Q: How does this starting nanobody sit on its target, a bacterial RNA methyltransferase?

Target: MVQRIAALLPDAEQRRMFGGRAFFADGNMLVCVRKDESLMVRVGAADYEAALAEPGVGPCDGTGRPMRGWVVVRPASLEGDALAHWVGRASAFVATLPPK

Starting design: QVQLQESGGGLVQPGGSLRLSCSASGSDFLIDIMGWYRQALGKQRELVANIDLGGDTEYIDSVKGRFTISRDNAKNMVYLQMNSLKPEDTAVYFCNAKAYARSDLDTPYDYWGQGTQVTVSS

Predicted starting complex, target first:
């Protein structure tokens, strides 16, 4: 999965984080590939409820407290063109943020 | 804003065992790496073991095969099972957490517990 995302985001900085691989644009994290191949995706507050309602999508929480604006997508929901759609949603949101 | 609380230290004879525990509490942080460091009297603090959120571990050579680090991600707990203890393991053991603010995932913060004494002597 890391290689598929790197092809979609050729200019993104990558960091080892959270036991996986995180991708950054101008200092803002877009996505993080987890060890189980699930994808942590930054969708932002406005898109959050709609993203959560999609199949195979759940809240991102590390301690039982959801991070609003972040979702986790199951590997089965990232097959085919679905990965590019989720990376695209993260890229669209992060493009609205100031560079860091 | 991450608070770390160690427990499980004490006095034990050579060859004995202890289990250290550390709980992490706090809000607005994601905890990535948790670990144990130790500091013997008159020495610099050294890494003993760490474990990342994915379960990957690192140990210093002197404890490999004797110490086991583990974590419970749901409870934000980290454990150090110490077997076959030697006098050279005598130190204050510190819990450590590397964490990120939920609002800013590009800046890591290090948090430290107050330490728990482990003494191995006959």
């Amino acid at each position: 999965m890391v290689q598929r995302i790197a092809a979609l985001l050729p200019d993104a900085e990558q960091r080892r984080m959270f036991g996986g691989r995180a991708f950054f644009a101008d200092g803002n994290m877009l996505v993080c590939v987890r060890k189980d191949e699930s994808l942590m995706v930054r969708v932002g507050a406005a898109d959050y409820e709609a993203a959560l309602a999609e199949p195979g999508v759940g809240p991102c929480d590390g301690t039982g407290r959801p991070m609003r604006g972040w979702v986790v997508v199951r590997p089965a929901s990232l097959e085919g063109d679905a990965l590019a759609h989720w990376v695209g949603r993260a890229s669209a949101f992060v493009a609205t943020l100031p560079p860091k | 804003q991450v608070q770390l609380q160690e427990s499980g230290g004490g006095l034990v004879q050579p060859g004995g065992s202890l289990r250290l525990s550390c709980s992490a509490s706090g809000s607005d942080f994601l905890i990535d790496i948790m670990g144990w460091y130790r500091q013997a009297l008159g020495k610099q603090r050294e890494l003993v073991a760490n474990i990342d959120l994915g379960g990957d571990t690192e140990y210093i050579d002197s404890v490999k095969g004797r110490f086991t680090i583990s974590r419970d991600n749901a409870k934000n707990m980290v454990y150090l099972q110490m077997n076959s203890l030697k006098p050279e393991d005598t130190a204050v053991y510190f819990c450590n957490a590397k964490a990120y603010a939920r609002s800013d995932l590009d800046t890591p913060y290090d948090y430290w517990g107050q330490g728990t004494q482990v003494t191995v002597s006959s």

A: All structures and binding effects here are computed, not measured. Numbering runs sequentially along each chain, without an antibody scheme.

The binder's three CDR loops gather around target Phe18: Leu30 and Asp32 from CDR1, Leu53 from CDR2, and Tyr100 and Leu105 from CDR3. Around them, binder Asp28, Asp52, Asp56 and Asp104 form salt bridges with the target's arginines and lysines. This is our first baseline, and every mutation is in the binder.

Q: What is the net effect of phenylalanine in place of Gly54, with isoleucine in place of both Leu105 and Asp106?

A: A large predicted loss. In the baseline, the Gly54 backbone hydrogen-bonds to target Lys35, Leu105 rests against target Phe18, Met29 and Trp70, and Asp106 makes little contact. The variant has no reliable pose, and no single mutation can be blamed.

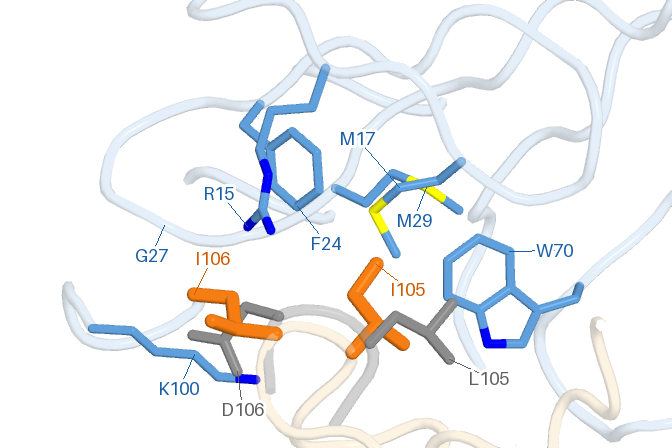
Isoleucines at 105 and 106 near target Phe24, Met29 and Trp70, with old side chains gray, new ones orange and target residues blue. Each close-up shows one of several predicted models, with close polar atoms joined by dashes; the text follows the consensus of the predictions, so the two can differ.

Q: Would threonine in place of Leu105 bind better or worse?

A: Worse, by prediction, with no dependable pose. Threonine is shorter and polar, so it probably covers the target's hydrophobic patch less well.

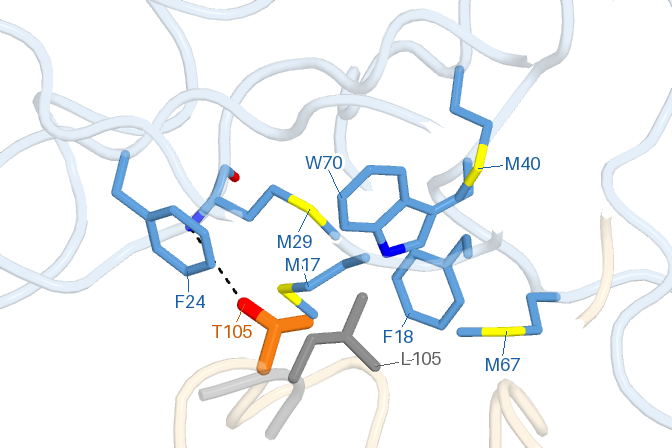
Threonine in place of Leu105, by target Phe18, Met29 and Trp70.

Q: Does leucine in place of Arg102 gain or lose affinity?

A: Neither; predicted affinity is about the same, so arginine stays. Leucine keeps the packing against target Met67 and removes a positive charge beside target Arg65, but gives up hydrogen bonds to target Thr63 and the Arg65 backbone. These effects may cancel.

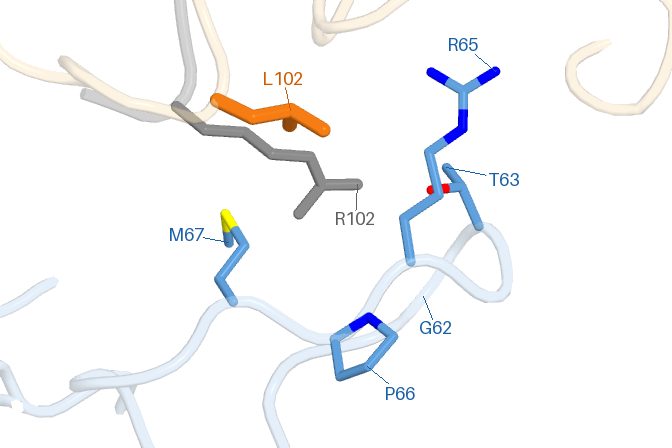
Leucine in place of Arg102, by target Thr63, Arg65 and Met67.

Q: Is binding impaired by leucine in place of Ser27, proline in place of Ser103 and glutamate in place of Asp106?

A: No, it's predicted to improve, and this becomes the baseline. Where aspartate only grazes the target, the longer Glu106 packs against target Phe24 and Asn28, hydrogen-bonds to the Met29 backbone, and forms salt bridges with Arg42 and Lys100. The binder's Pro103 backbone bonds to target Trp70, and binder Asp104 gains a bridge to target Arg42. Leu27 remains peripheral. The contacts point to CDR3, though no mutation is isolated.

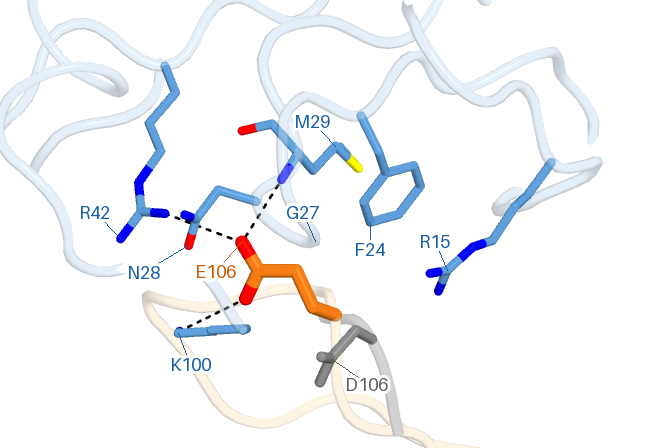
Glutamate in place of Asp106, by target Phe24, Asn28, Arg42 and Lys100.

Q: Is the binder stronger with tryptophan in place of Leu30, phenylalanine in place of Asp32 and methionine in place of Leu105?

A: No, it's predicted to be far weaker, with no convincing pose. All three original residues touch target Phe18. Larger rings may crowd it, and phenylalanine cannot supply Asp32's hydrogen bond to the target backbone.

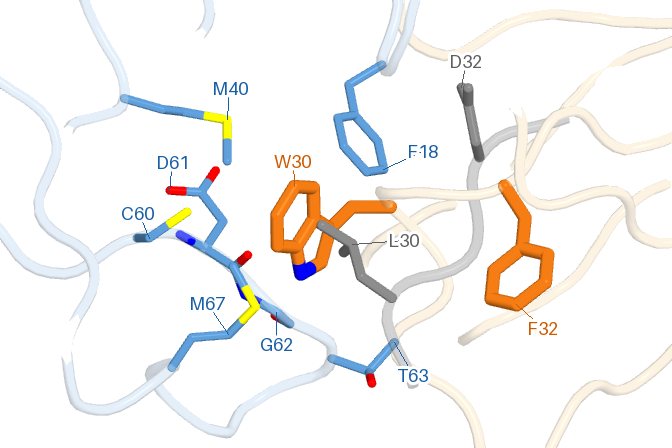
Tryptophan at 30 and phenylalanine at 32, overlaid on the baseline pose near target Phe18 and Met67.

Q: Is binding lost with tyrosine in place of Leu27 and glutamate in place of Asp104?

A: Yes, computed binding declines sharply, and the pose is uncertain. Leu27 only brushes target Arg65, whereas Asp104 bridges target Arg42 and Lys100. A longer acid might misplace that charge, but the tyrosine could also be responsible.

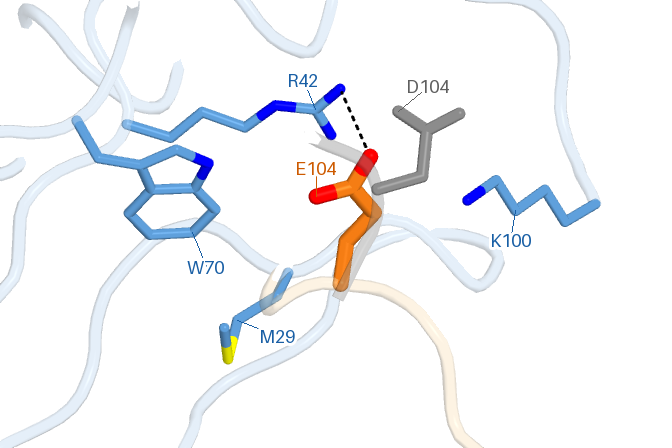
Glutamate in place of Asp104, by target Arg42 and Lys100.

Q: What comes of valine in place of Asp32, histidine in place of Asp52 and glutamine in place of Asp56?

A: A large net loss in predicted binding, without a settled pose. Asp52 makes little contact in this baseline, but Asp32 bonds to the backbone of target Phe18, and Asp56 pairs with target Lys35. Removing three acids plausibly suits this basic surface poorly.

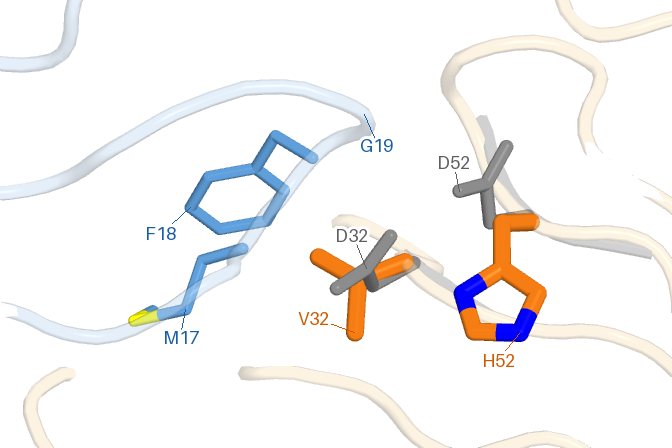
Valine at 32 and histidine at 52, overlaid on the baseline pose near target Phe18 and Gly19.

Q: Would tryptophan in place of Asp52, glutamate in place of Asp104 and isoleucine in place of Leu105 bind better or worse?

A: Far worse, the prediction says, and it offers no trustworthy pose. Asp104's salt bridges and Leu105's packing may depend on exact shape, although the added bulk at 52 is another candidate.

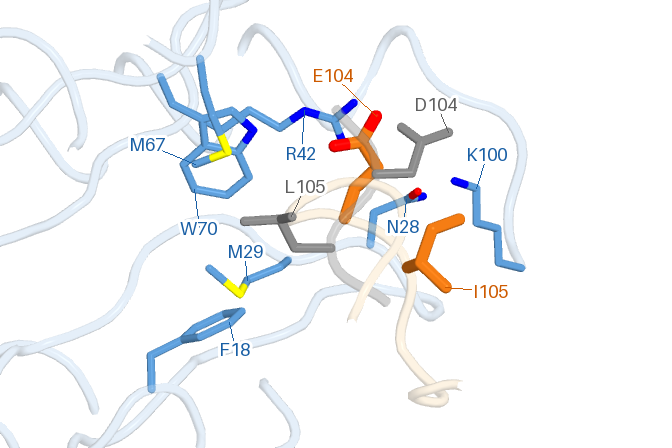
Glutamate at 104 and isoleucine at 105, overlaid on the baseline pose near target Met29, Arg42 and Trp70.

Q: Does affinity rise or fall with tyrosine in place of both Asp28 and Gly54, and aspartate in place of Glu106?

A: Predicted affinity falls steeply. No clear pose emerges, but tyrosine cannot keep Asp28's salt bridge to target Arg65, and the shorter acid may fall short of Glu106's partners. A ring at 54 might also crowd the interface.

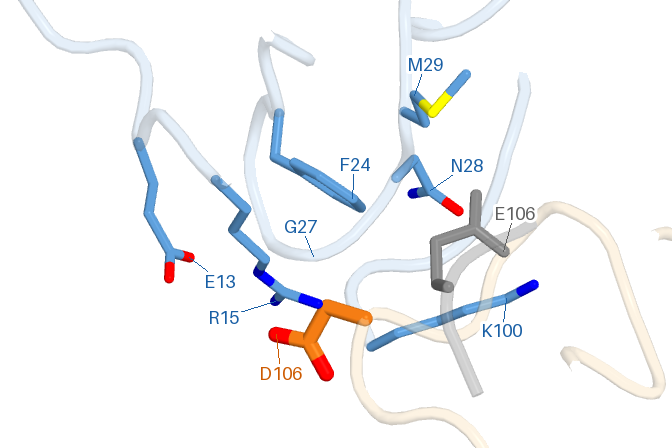
Aspartate in place of Glu106, overlaid on the baseline pose near target Phe24, Asn28 and Lys100.

Q: Is binding impaired by proline in place of Glu106?

A: Yes, severely in the prediction, which leaves the pose unresolved. Proline lacks the carboxylate that engages target Arg42, Lys100 and the Met29 backbone, and its ring may also distort the loop.

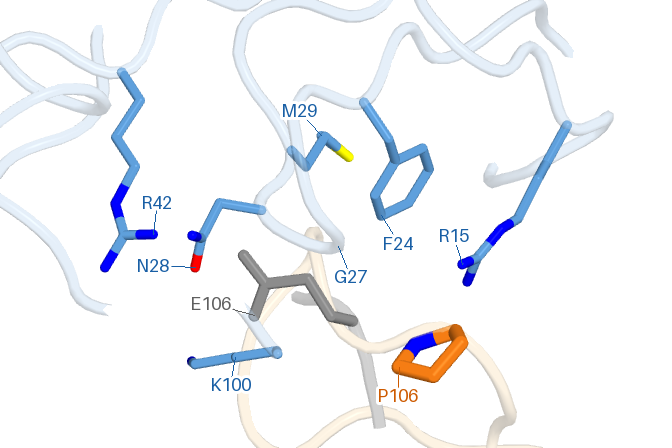
Proline in place of Glu106, overlaid on the baseline pose near target Met29, Arg42 and Lys100.

Q: Do threonine in place of Leu27, serine in place of Tyr100 and glutamine in place of Glu106 make a stronger binder?

A: No, a far weaker one is expected, with no reliable placement. Serine removes the ring lying against target Met17 and Phe18, while glutamine removes the charge behind Glu106's salt bridges. Either could matter.

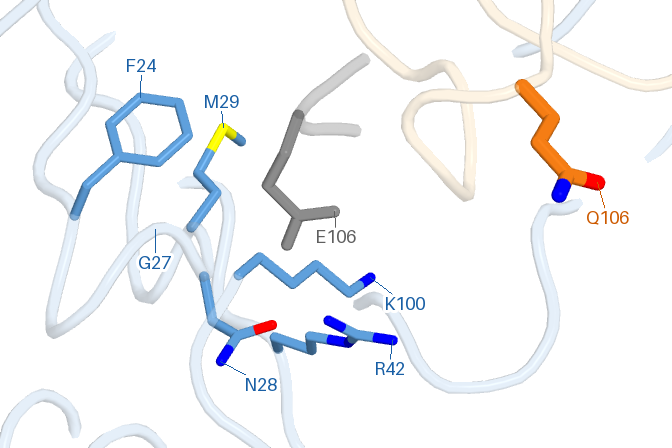
Glutamine in place of Glu106, overlaid on the baseline pose near target Arg42 and Lys100.

Q: Is binding lost with arginine in place of Asp32, valine in place of Leu53 and asparagine in place of Gly54?

A: Yes, modelled binding drops greatly, and the pose is in doubt. Asp32 and Leu53 both lean on target Phe18, with Gly54 close by. Reversing a charge and reshaping its neighbors probably upsets that fit.

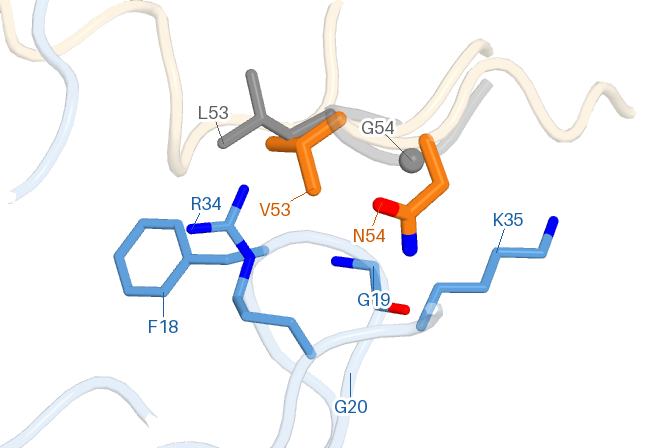
Valine at 53 and asparagine at 54, overlaid on the baseline pose near target Phe18 and Lys35.

Q: What is the net effect of serine in place of Asp32 alone?

A: A large predicted loss, with no firm pose. Serine can hydrogen-bond, but it may be too short to reproduce aspartate's packing and backbone bond at target Phe18. Polarity alone seems insufficient.

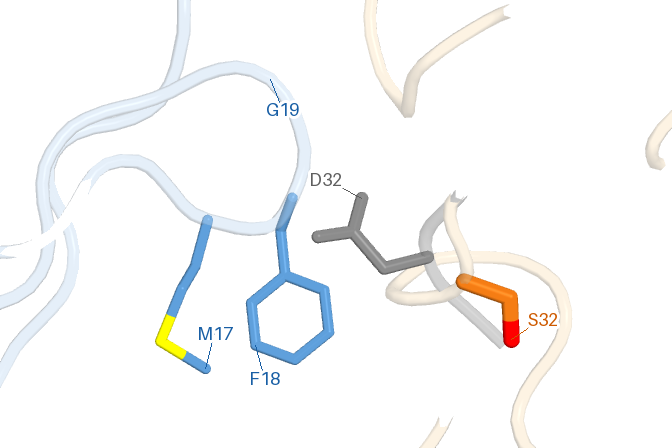
Serine in place of Asp32, overlaid on the baseline pose near target Met17, Phe18 and Gly19.

Q: Would glutamine in place of Asp104 bind better or worse?

A: Far worse, as computed, and without a dependable pose. The longer, neutral amide cannot form salt bridges with target Arg42 and Lys100, which suggests that a well-placed negative charge matters here.

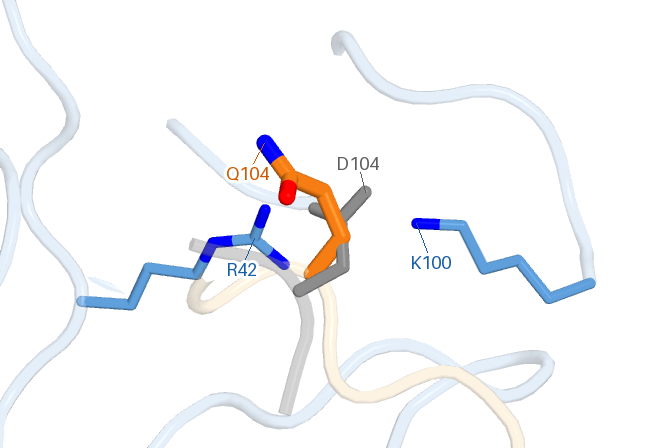
Glutamine in place of Asp104, by target Arg42 and Lys100.

Q: Is affinity gained or lost with aspartate in place of Leu27 and valine in place of both Asp104 and Leu105?

A: Much predicted affinity is lost, and the pose is unclear. Valine removes the charge at 104 and shortens the hydrophobic reach at 105, two positions that are each sensitive to a single mutation.

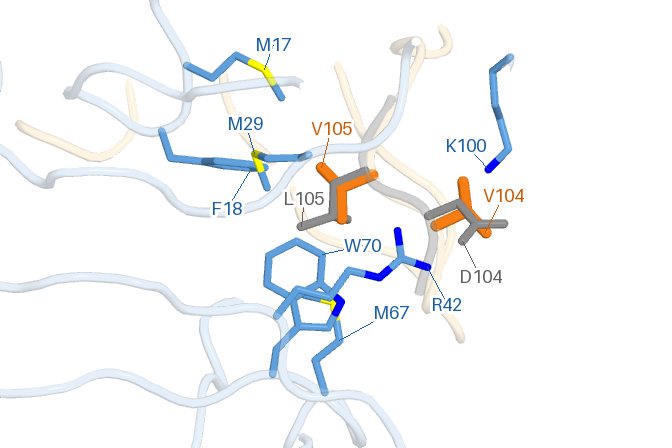
Valines at 104 and 105, by target Phe18, Arg42, Trp70 and Lys100.

Q: Is binding impaired by asparagine in place of Leu27 and lysine in place of Arg102?

A: Not at all; predicted binding is enhanced, and both mutations enter the baseline. Lys102 still meets target Met67, but has neither arginine's close like-charge contact with target Arg65 nor its bond to that backbone. Asn27 only skims the target. Elsewhere, binder Asp52 gains a salt bridge to target Arg16, while binder Glu106 loses its bridge to target Arg42. These mixed changes don't clearly explain the gain.

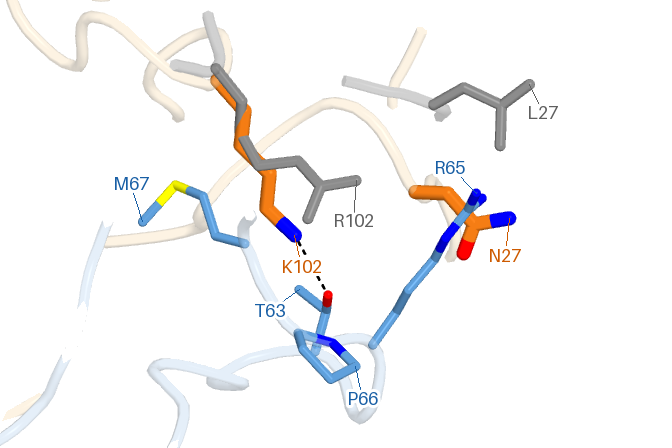
Asparagine at 27 and lysine at 102, by target Thr63, Arg65 and Met67.

Q: Does valine in place of Lys102 give a stronger binder?

A: Yes, stronger by prediction, and it becomes the baseline. Valine keeps the contact with target Met67, which binder Leu30 now touches instead of target Gly62. Binder Asp28 and Phe29 gain backbone-to-backbone hydrogen bonds with target Thr63. A compact side chain may let CDR1 settle closer. Removing the charge is probably not the whole story, since leucine brings no gain in the starting design.

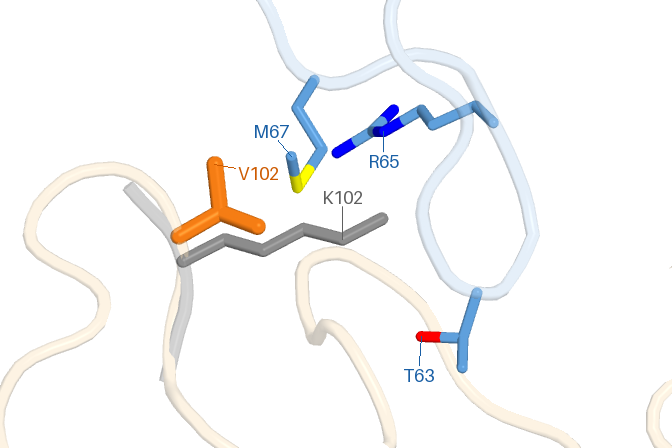
Valine in place of Lys102, by target Thr63, Arg65 and Met67.

Q: Is binding lost with phenylalanine in place of Leu30, serine in place of Asp32 and aspartate in place of Val102?

A: Yes, predicted binding declines heavily, with no credible pose. Serine at 32 is damaging alone in an earlier baseline and may suffice. Extra bulk at 30 and a charge at 102 could also disturb packing against target Met67.

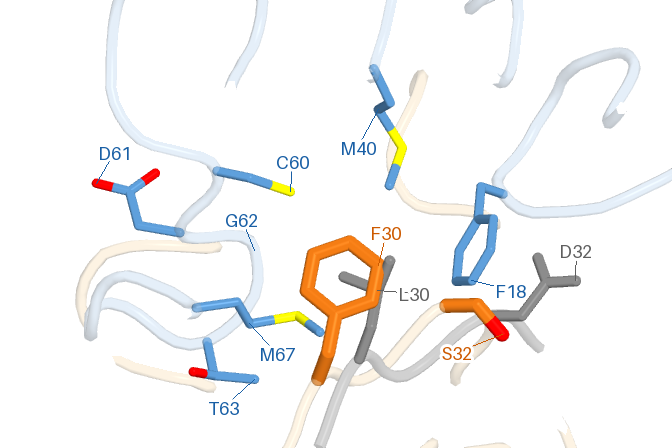
Phenylalanine at 30 and serine at 32, by target Phe18 and Met67.

Q: What is the net effect of serine in place of Asp28, isoleucine in place of Leu30 and valine in place of Pro103?

A: A large loss in computed binding. Ile30 still packs against target Phe18 and Met67, but Ser28 loses the salt bridge to target Arg65, and Val103 loses the backbone bond to target Trp70. CDR1's hydrogen bonds to target Thr63 also disappear, suggesting that side chains here help position the loop backbones.

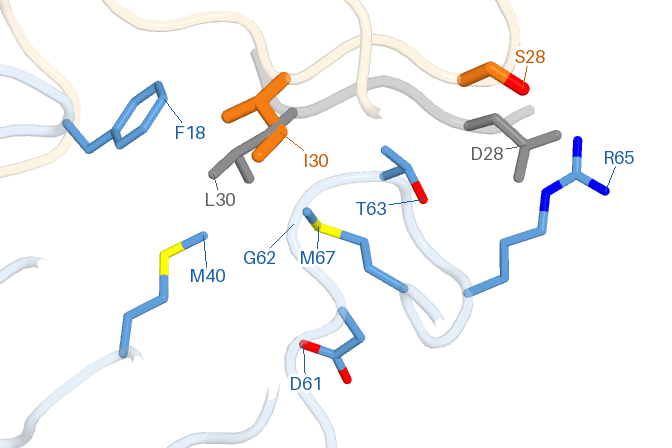
Serine at 28 and isoleucine at 30, by target Phe18, Thr63 and Arg65.

Q: Which design is best overall?

A: The one carrying Asn27, Val102, Pro103 and Glu106. It has a confidently modelled interface and is predicted to bind far better than the start.

Its sequence: QVQLQESGGGLVQPGGSLRLSCSASGNDFLIDIMGWYRQALGKQRELVANIDLGGDTEYIDSVKGRFTISRDNAKNMVYLQMNSLKPEDTAVYFCNAKAYAVPDLETPYDYWGQGTQVTVSS

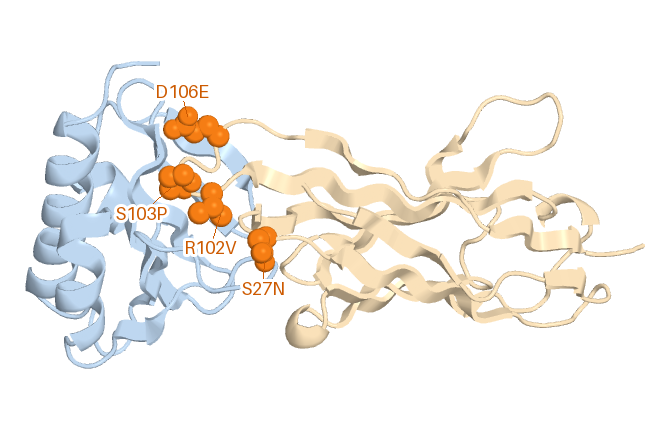
The whole final complex, with the target pale blue, the binder pale orange and side chains that differ from the start as orange spheres.

Q: What does this target want from a binder?

A: The predictions favor a snug hydrophobic center bordered by acids. Binder Leu30, Leu53, Tyr100 and Leu105 surround target Phe18, while binder Asp32 bonds to its backbone. Binder Asp104 and Glu106 face target Arg42 and Lys100, binder Asp28 pairs with target Arg65, and binder Asp56 with target Arg16 and Lys35. A compact valine at 102 suits target Met67, and the backbones of Pro103 and CDR1 bond to target Trp70 and Thr63, respectively.

Single mutations give the clearest support for binder Asp32, Val102, Asp104, Leu105 and Glu106; the rest relies on contacts and combined mutations. The predictions argue against removing those three acids or putting a small polar residue at 105 and, less certainly, against adding large rings around target Phe18.